The target was a GyrI-like small molecule binding domain protein from Rhodococcus. Its site combined an aromatic helix face with neighbouring strands and proline-containing loops.

Target sequence: MTLQHIPTRRLAFVRVTGPFGQGNAQAIADIRQWASRRGLLRDDAILCGIPRDDPSVTPPDECRYDAAIVVSDGLELDGAVGDDSLHGGEYAVFDVPHTAEGVGEAWSSIFGEIETRGLAVNNEPIFEMYTSELLARHLCQLWVPLQ

Starting minibinder, 94 residues: MSALRGGLSRRQKRKLKRLGEEAFAQVAHMLGAKKAMEAFKRLKEVLEAIERESGAEVRRALIEFYRYLRRVGGGLTREKAREFIRRLEEILRE

The two are predicted to dock like this:
């Protein structure tokens, strides 16, 4: 686990609406394709998967998932993607296997470590983050928002 | 049978903990951080019960935990619940 403070970042995104999990892979593929066509999918590109709604209080057919890429503040976007921001602040950051078999133990270990260190979480989404370097190692990152 | 009446083997305990952790993971990635932490605290209670309690008490704790997860997370269907219970019963019979 590492602790990171980040400024608010600008995002270009493709949104899927519906039960979480459905269409996420396609949305990631779509934002990657958009970014590639514009020369933005460089080795230092940062991609995120962000669940925007709380499924305990939002009907499943209204839940929003954003597949996003971090873009510069000055970039002119087209109508093919949305324009939003990634909440700045403090995060606990964990490298996790980008595989199904490791997911169960990873999630419990993450919250166990946050609790053991006495860290307080906030109401912003937990998001997945991807870079070419992480994916080459079969990893991604989970970013857990802190108070 | 004997697992329900008495103590669980080390192998059964490992499998039951994995079952609970897998259920938590299915919901945690969809929740906001505060609700995921609340769900994790419930998981901890179940993991502790698996170490200390009889098979009957552990069965009840895991079923109640799964019901809680279905309540807070929208993606756990009745079919998934039946599969969870089937796997739970299998482990207890080992």
């Amino acid at each position: 686990m590492t602790l990171q403070h980040i400024p608010t970042r600008r995002l270009a995104f493709v949104r899927v609406t519906g039960p979480f999990g459905q269409g996420n892979a396609q949305a990631i593929a779509d934002i990657r394709q958009w970014a590639s066509r514009r020369g933005l999918l460089r080795d230092d590109a940062i991609l995120c998967g962000i669940p925007r709604d709380d499924p305990s209080v939002t009907p499943p057919d209204e839940c929003r998932y954003d597949a996003a890429i971090v873009v510069s503040d000055g970039l002119e976007l087209d109508g093919a993607v949305g324009d939003d921001s990634l909440h700045g602040g403090e995060y606990a950051v964990f490298d996790v296997p980008h595989t199904a078999e490791g997911v169960g133990e990873a999630w419990s270990s993450i919250f166990g470590e946050i609790e053991t260190r006495g860290l307080a979480v906030n109401n912003e989404p937990i998001f997945e983050m991807y870079t070419s370097e992480l994916l080459a190692r079969h990893l991604c990152q989970l970013w857990v928002p802190l108070q | 049978m004997s697992a329900l009446r008495g103590g669980l083997s080390r192998r059964q305990k490992r499998k039951l903990k994995r079952l609970g952790e897998e259920a938590f993971a299915q919901v945690a990635h969809m929740l906001g951080a505060k609700k995921a932490m609340e769900a994790f605290k419930r998981l901890k209670e179940v993991l502790e019960a698996i170490e200390r309690e009889s098979g009957a008490e552990v069965r009840r704790a895991l079923i109640e935990f799964y019901r809680y997860l279905r309540r807070v997370g929208g993606g756990l269907t009745r079919e998934k619940a039946r599969e969870f219970i089937r796997r739970l019963e299998e482990i207890l019979r080992e």

The binder's first two helices lay against target Trp107 and Phe111, with salt bridges on either side. All structures and outcomes here came from computational predictions of the interface, not from measurement.

## Trial 1: Positions 4, 40, 44 and 75

Replacing binder Leu4 to Arg, Phe40 to Tyr, Lys44 to Arg and Gly75 to Phe improved the modelled interface. Unlike the glycine, Phe75 rested against target Pro19, Phe20 and Pro55. Tyr40 kept the old ring's contacts with target Ser108, Phe111 and Gly112, Arg44 preserved the salt bridge to target Glu115, and position 4 still had no steady partner. The new loop packing plausibly helped, though no replacement was isolated. This became the parent sequence.

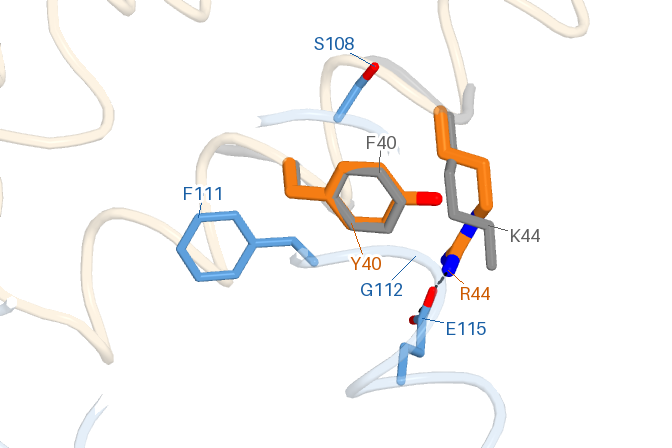
Phe40 to Tyr and Lys44 to Arg (old gray, new orange) beside target Phe111 and Glu115 (blue). Throughout, dashed lines are the polar contacts of just the one model drawn; the text goes by what most predictions agree on, which may be fewer bonds.

## Trial 2: Positions 25 and 29

Binder Ala25 to Gln with His29 to Leu ranked about level with the parent sequence, which was retained. Leu29 reached beyond target Trp107 to Pro51, Ile126, Phe127 and Glu128, while Gln25 hydrogen-bonded to the target Gly104 backbone. Lost contacts with target Ser108 and Pro55 may have offset these gains.

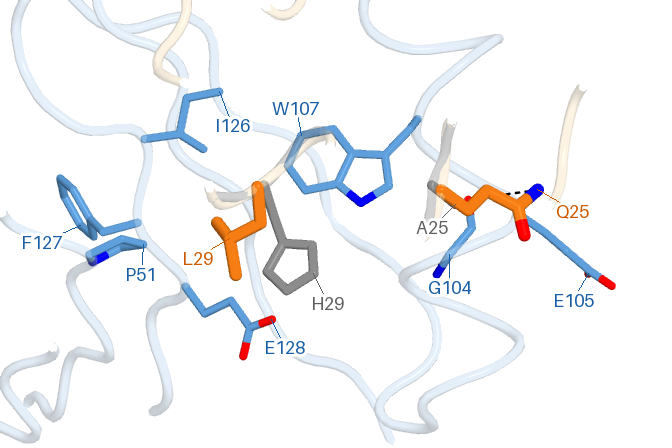
His29 to Leu and Ala25 to Gln near target Gly104, Trp107 and Ile126.

## Trial 3: Positions 24, 36, 71 and 75

A binder carrying Phe24 to Tyr, Ala36 to Tyr, Arg71 to Lys and Phe75 to His ranked far worse. It could not be placed reliably, so its contacts were unknown. Crowding was one possibility, since the small Ala36 already touched target Phe111.

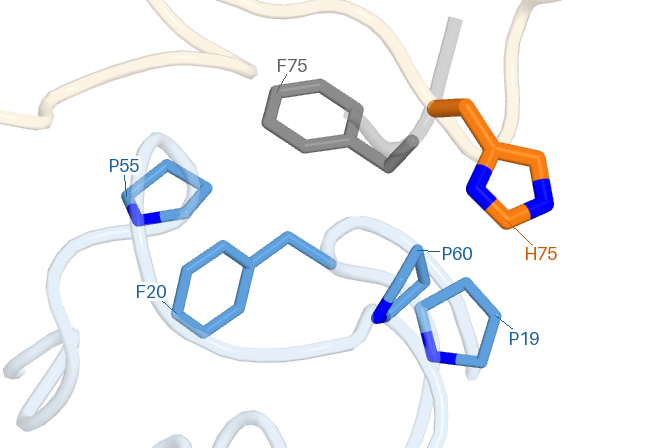
Phe75 to His, laid onto the earlier pose, near target Phe20 and Pro55.

## Trial 4: Positions 40 and 75

Reverting binder Tyr40 to Phe and Phe75 to Gly weakened predicted binding. Position 40 kept its partners, but Gly75 lost target Pro19 and Pro55 and only grazed Phe20. That pointed toward the missing ring, without excluding a role for the tyrosine hydroxyl.

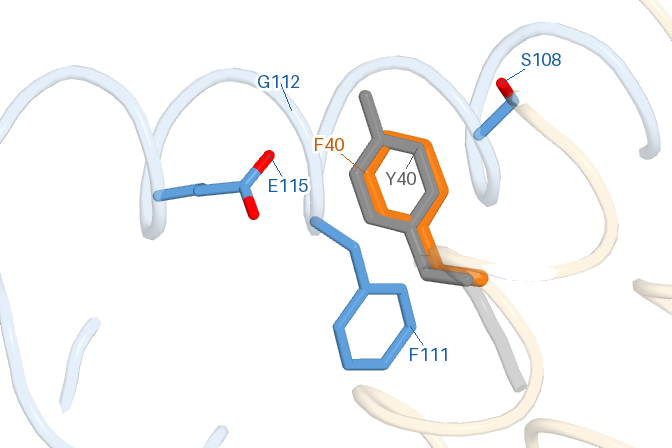
Tyr40 to Phe beside target Ser108, Phe111 and Gly112.

## Trial 5: Positions 29, 31, 34 and 75

Together, binder His29 to Tyr, Leu31 to Arg, Lys34 to Gln and Phe75 to Trp scored far below the parent sequence. Tyr29 gained a hydrogen bond to target Glu128, as did Gln34 to target Val121 and Asn123. However, Arg31 loosened the contact with target Pro55, and Trp75 lost target Pro19 and Phe20. The polar gains apparently could not repay the lost packing.

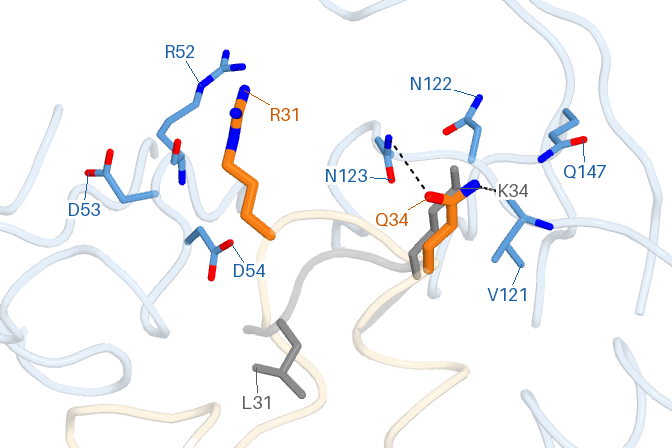
Lys34 to Gln and Leu31 to Arg near target Asp54, Val121 and Asn123.

## Trial 6: Position 40

Binder Tyr40 to Glu alone was predicted to destabilize the complex greatly. Glutamate kept target Phe111 but lost Ser108 and Gly112, and binder Phe24 came away from target Ser108 and Phe111. A glycine leaves a shallow patch on a helix, which probably suited a flat ring much better than a carboxylate that is costly to bury.

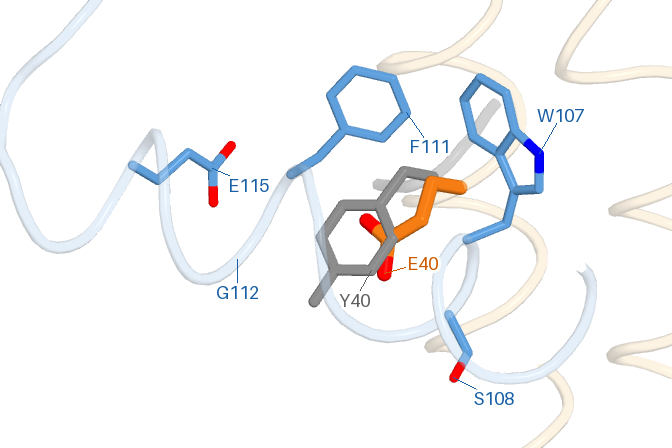
Tyr40 to Glu beside target Ser108, Phe111 and Gly112.

## Trial 7: Positions 25 and 75

With binder Ala25 to Gly and Phe75 to Gly, the ranking was essentially unchanged, and neither was kept. Gly25 only brushed the alanine's partners, target Gly104 and Trp107, and the loop packing at 75 disappeared. The contacts did not explain why this was tolerated.

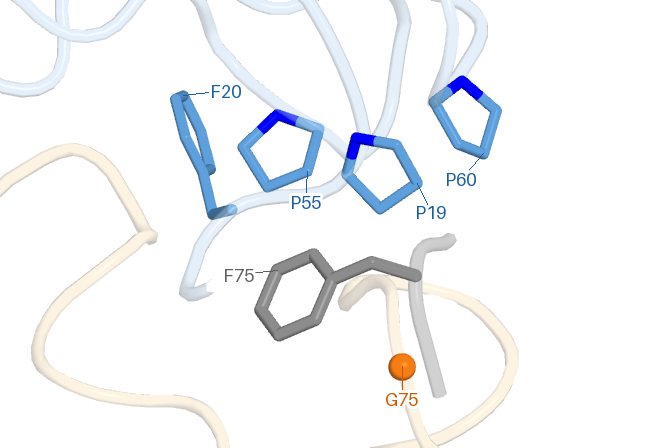
Phe75 to Gly near target Pro19, Phe20 and Pro55.

## Trial 8: Position 30

Binder Met30 to Ile scored about the same and was not adopted. The side chain stayed on target Phe20 and traded Pro51 for Pro55, seemingly an even exchange of nonpolar surfaces.

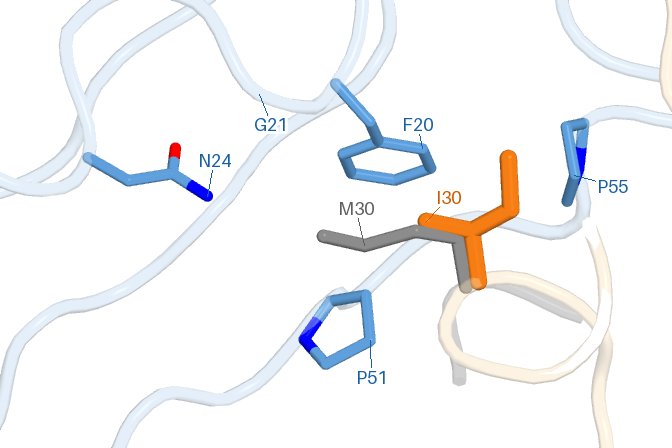
Met30 to Ile among target Phe20, Pro51 and Pro55.

## Trial 9: Positions 30 and 75

Pairing binder Met30 to Ala with Phe75 to Gly left predicted binding about level, so the parent sequence stood. Ala30 held target Phe20 but not Pro51, and Gly75 had no lasting contact. Either both replacements mattered little or their effects cancelled.

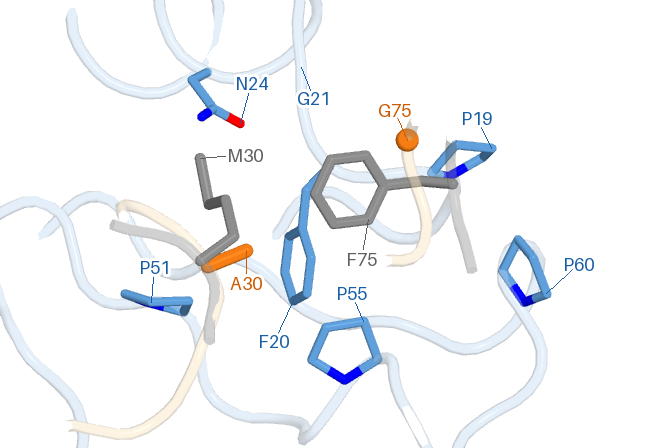
Met30 to Ala and Phe75 to Gly near target Phe20, Pro51 and Pro55.

## Trial 10: Positions 18, 28, 31 and 40

Binder Arg18 to Asn, Ala28 to Ile, Leu31 to Asp and Tyr40 to Gln ranked far worse, and no trustworthy arrangement emerged. Previously, Arg18 had paired with target Glu105, Ala28 had touched target Trp107, and Leu31 had met target Pro55. Losing the ring at 40 again was suspect, but could not be separated from the rest.

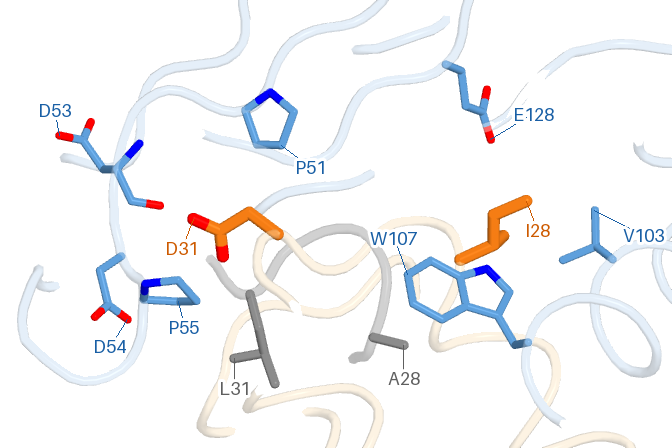
Leu31 to Asp and Ala28 to Ile near target Asp54, Pro55 and Trp107.

## Trial 11: Positions 24 and 30

After binder Phe24 to Trp and Met30 to Glu, the modelled interface deteriorated sharply. Trp24 retained target Trp107, Ser108 and Phe111, while Glu30 kept target Phe20 and lost Pro51. A charge against that aromatic ring may have been costly, as may the added bulk at 24.

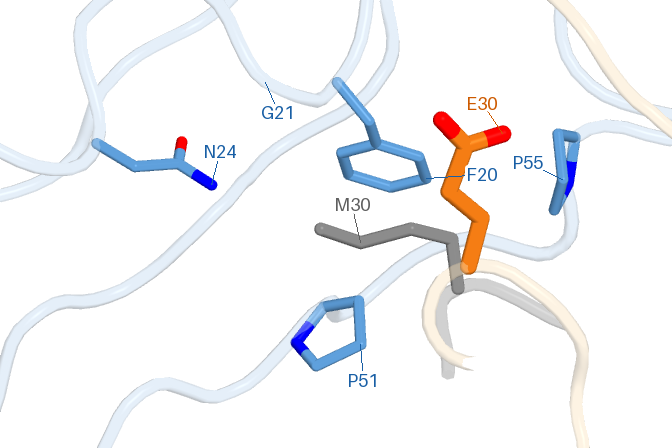
Met30 to Glu beside target Phe20 and Pro51.

## Trial 12: Positions 30 and 34

Binder Met30 to Gln with Lys34 to Gln scored below the parent sequence. Gln34 again hydrogen-bonded to target Val121 and Asn123, but Gln30 lost target Pro51 and binder Phe75 lost target Pro19. As in trial 5, extra hydrogen bonds did not seem to compensate.

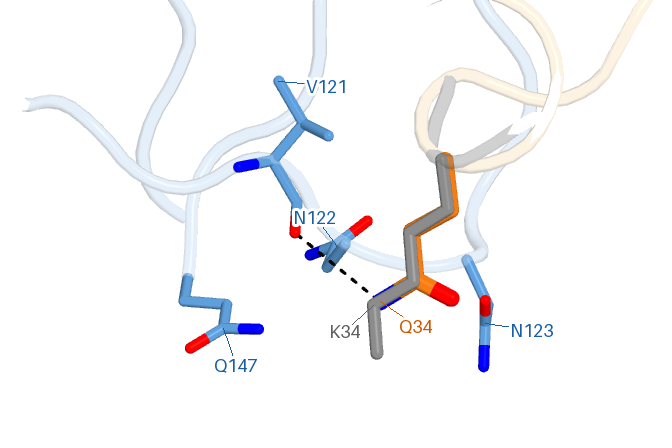
Lys34 to Gln beside target Val121, Asn122 and Asn123.

## Trial 13: Positions 37 and 74

Changing binder Met37 to Gln and Gly74 to Ala gave weaker predicted binding. Methionine had lain against target Phe111, Ile114 and Val121, and glutamine lost Ile114. Position 74 stayed peripheral, so an amide in this hydrophobic patch was the likelier cause.

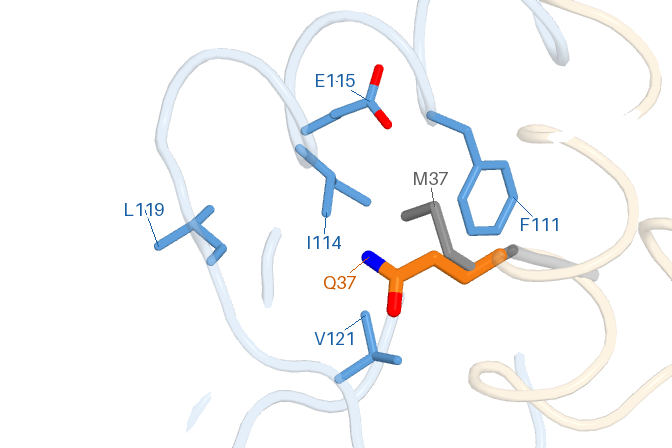
Met37 to Gln among target Phe111, Ile114 and Val121.

## Trial 14: Position 30

On its own, binder Met30 to Ala was predicted to stabilize the complex, and it entered the parent sequence. Alanine gave up target Pro51 but kept Phe20. Binder His29 now also reached target Phe20, and binder Ala33 made a backbone hydrogen bond with target Glu124. The smaller side chain may have let its neighbours settle closer. In hindsight, removing Phe75 probably masked this benefit in trial 9.

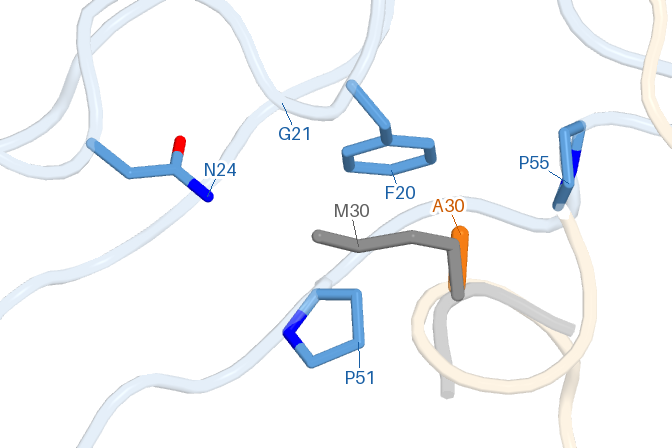
Met30 to Ala beside target Phe20 and Pro51.

## Trial 15: Positions 24 and 43

Binder Phe24 to Gln and Leu43 to Ala made predicted binding much weaker. Gln24 lost target Trp107 and Phe111 and scarcely reached Ser108. Leu43 had only skimmed target Ser108 before being shortened, so the missing aromatic packing probably dominated.

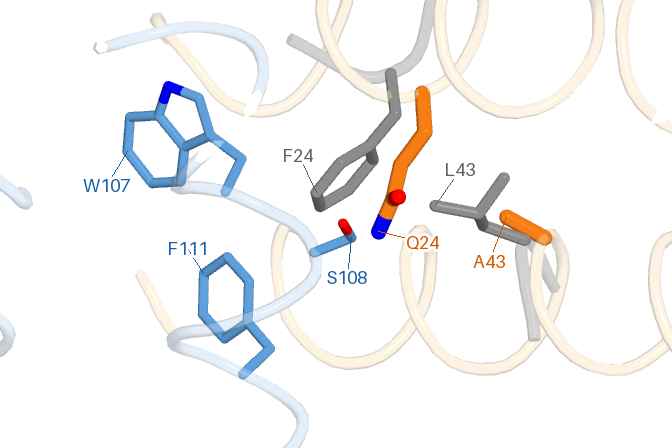
Phe24 to Gln and Leu43 to Ala near target Trp107, Ser108 and Phe111.

## Trial 16: Positions 25 and 29

The binder with Ala25 to Gly and His29 to Met ranked better and became the parent sequence. Histidine had touched target Phe20 and Trp107, whereas methionine lay across target Pro51, Trp107, Ile126, Phe127 and Glu128. Gly25 eased off target Trp107. Leu29 had reached the same partners in trial 2 without benefit, so methionine's flexibility, the smaller residue at 25, or both may have mattered.

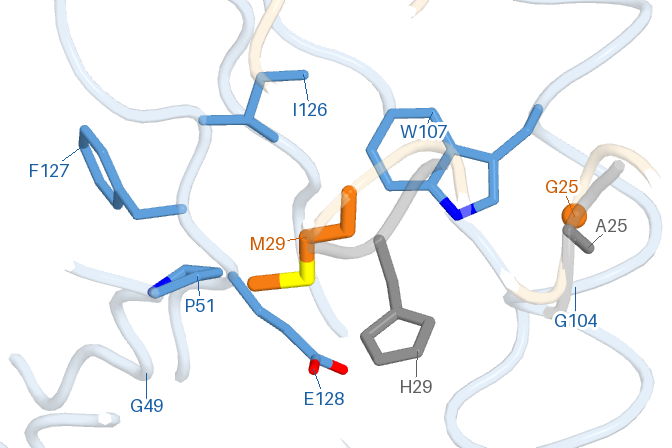
His29 to Met and Ala25 to Gly near target Pro51, Trp107 and Ile126.

## Trial 17: Positions 36, 40, 43 and 75

Combining binder Ala36 to Leu, Tyr40 to Thr, Leu43 to Tyr and Phe75 to Tyr scored far below the parent sequence. Leu36 added target Trp107 and Ile126, Tyr43 reached target Gly104, and Tyr75 added target Pro60. However, Thr40 exchanged target Gly112 for Trp107, and binder Glu21 moved from target Ser108 to Gly102 and Val103. The helices may have shifted into a poorer fit.

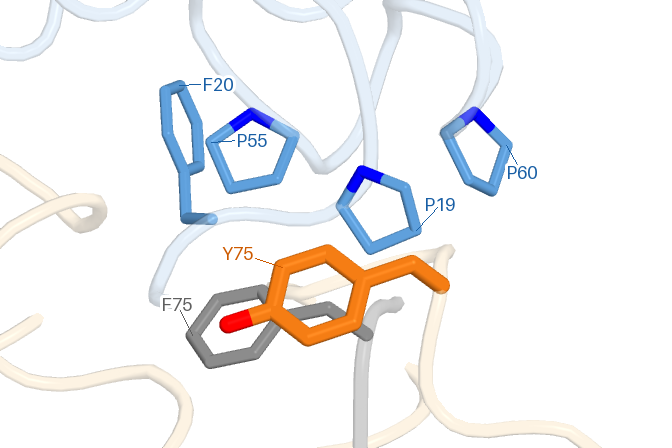
Phe75 to Tyr near target Phe20, Pro55 and Pro60.

## What the target wanted

The best design came from trial 16 and ranked far better than the start. It carried Leu4 to Arg, Ala25 to Gly, His29 to Met, Met30 to Ala, Phe40 to Tyr, Lys44 to Arg and Gly75 to Phe.

Final sequence: MSARRGGLSRRQKRKLKRLGEEAFGQVAMALGAKKAMEAYKRLREVLEAIERESGAEVRRALIEFYRYLRRVGGFLTREKAREFIRRLEEILRE

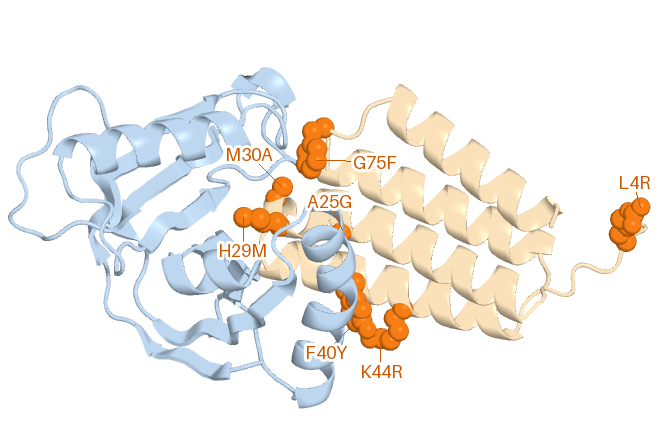
The final complex, with the target pale blue, the binder pale orange and side chains that differ from the start as orange spheres.

The predictions favored aromatic rings at binder positions 24 and 40 against the target helix bearing Trp107 and Phe111, and phenylalanine at 75 against the target's proline-containing loops. They also favored methionine at 37 beside target Ile114, methionine at 29 together with glycine at 25, and a small alanine at 30. Binder Lys35 and Arg44 supplied salt bridges to target Asp54 and Glu115.

The clearest thing to avoid was glutamate at binder position 40. Combined replacements also argued, less directly, against polar side chains at 24, 30 and 37, charge at 31 and bulk at 36. Extra hydrogen bonds or contacts did not by themselves ensure stronger predicted binding.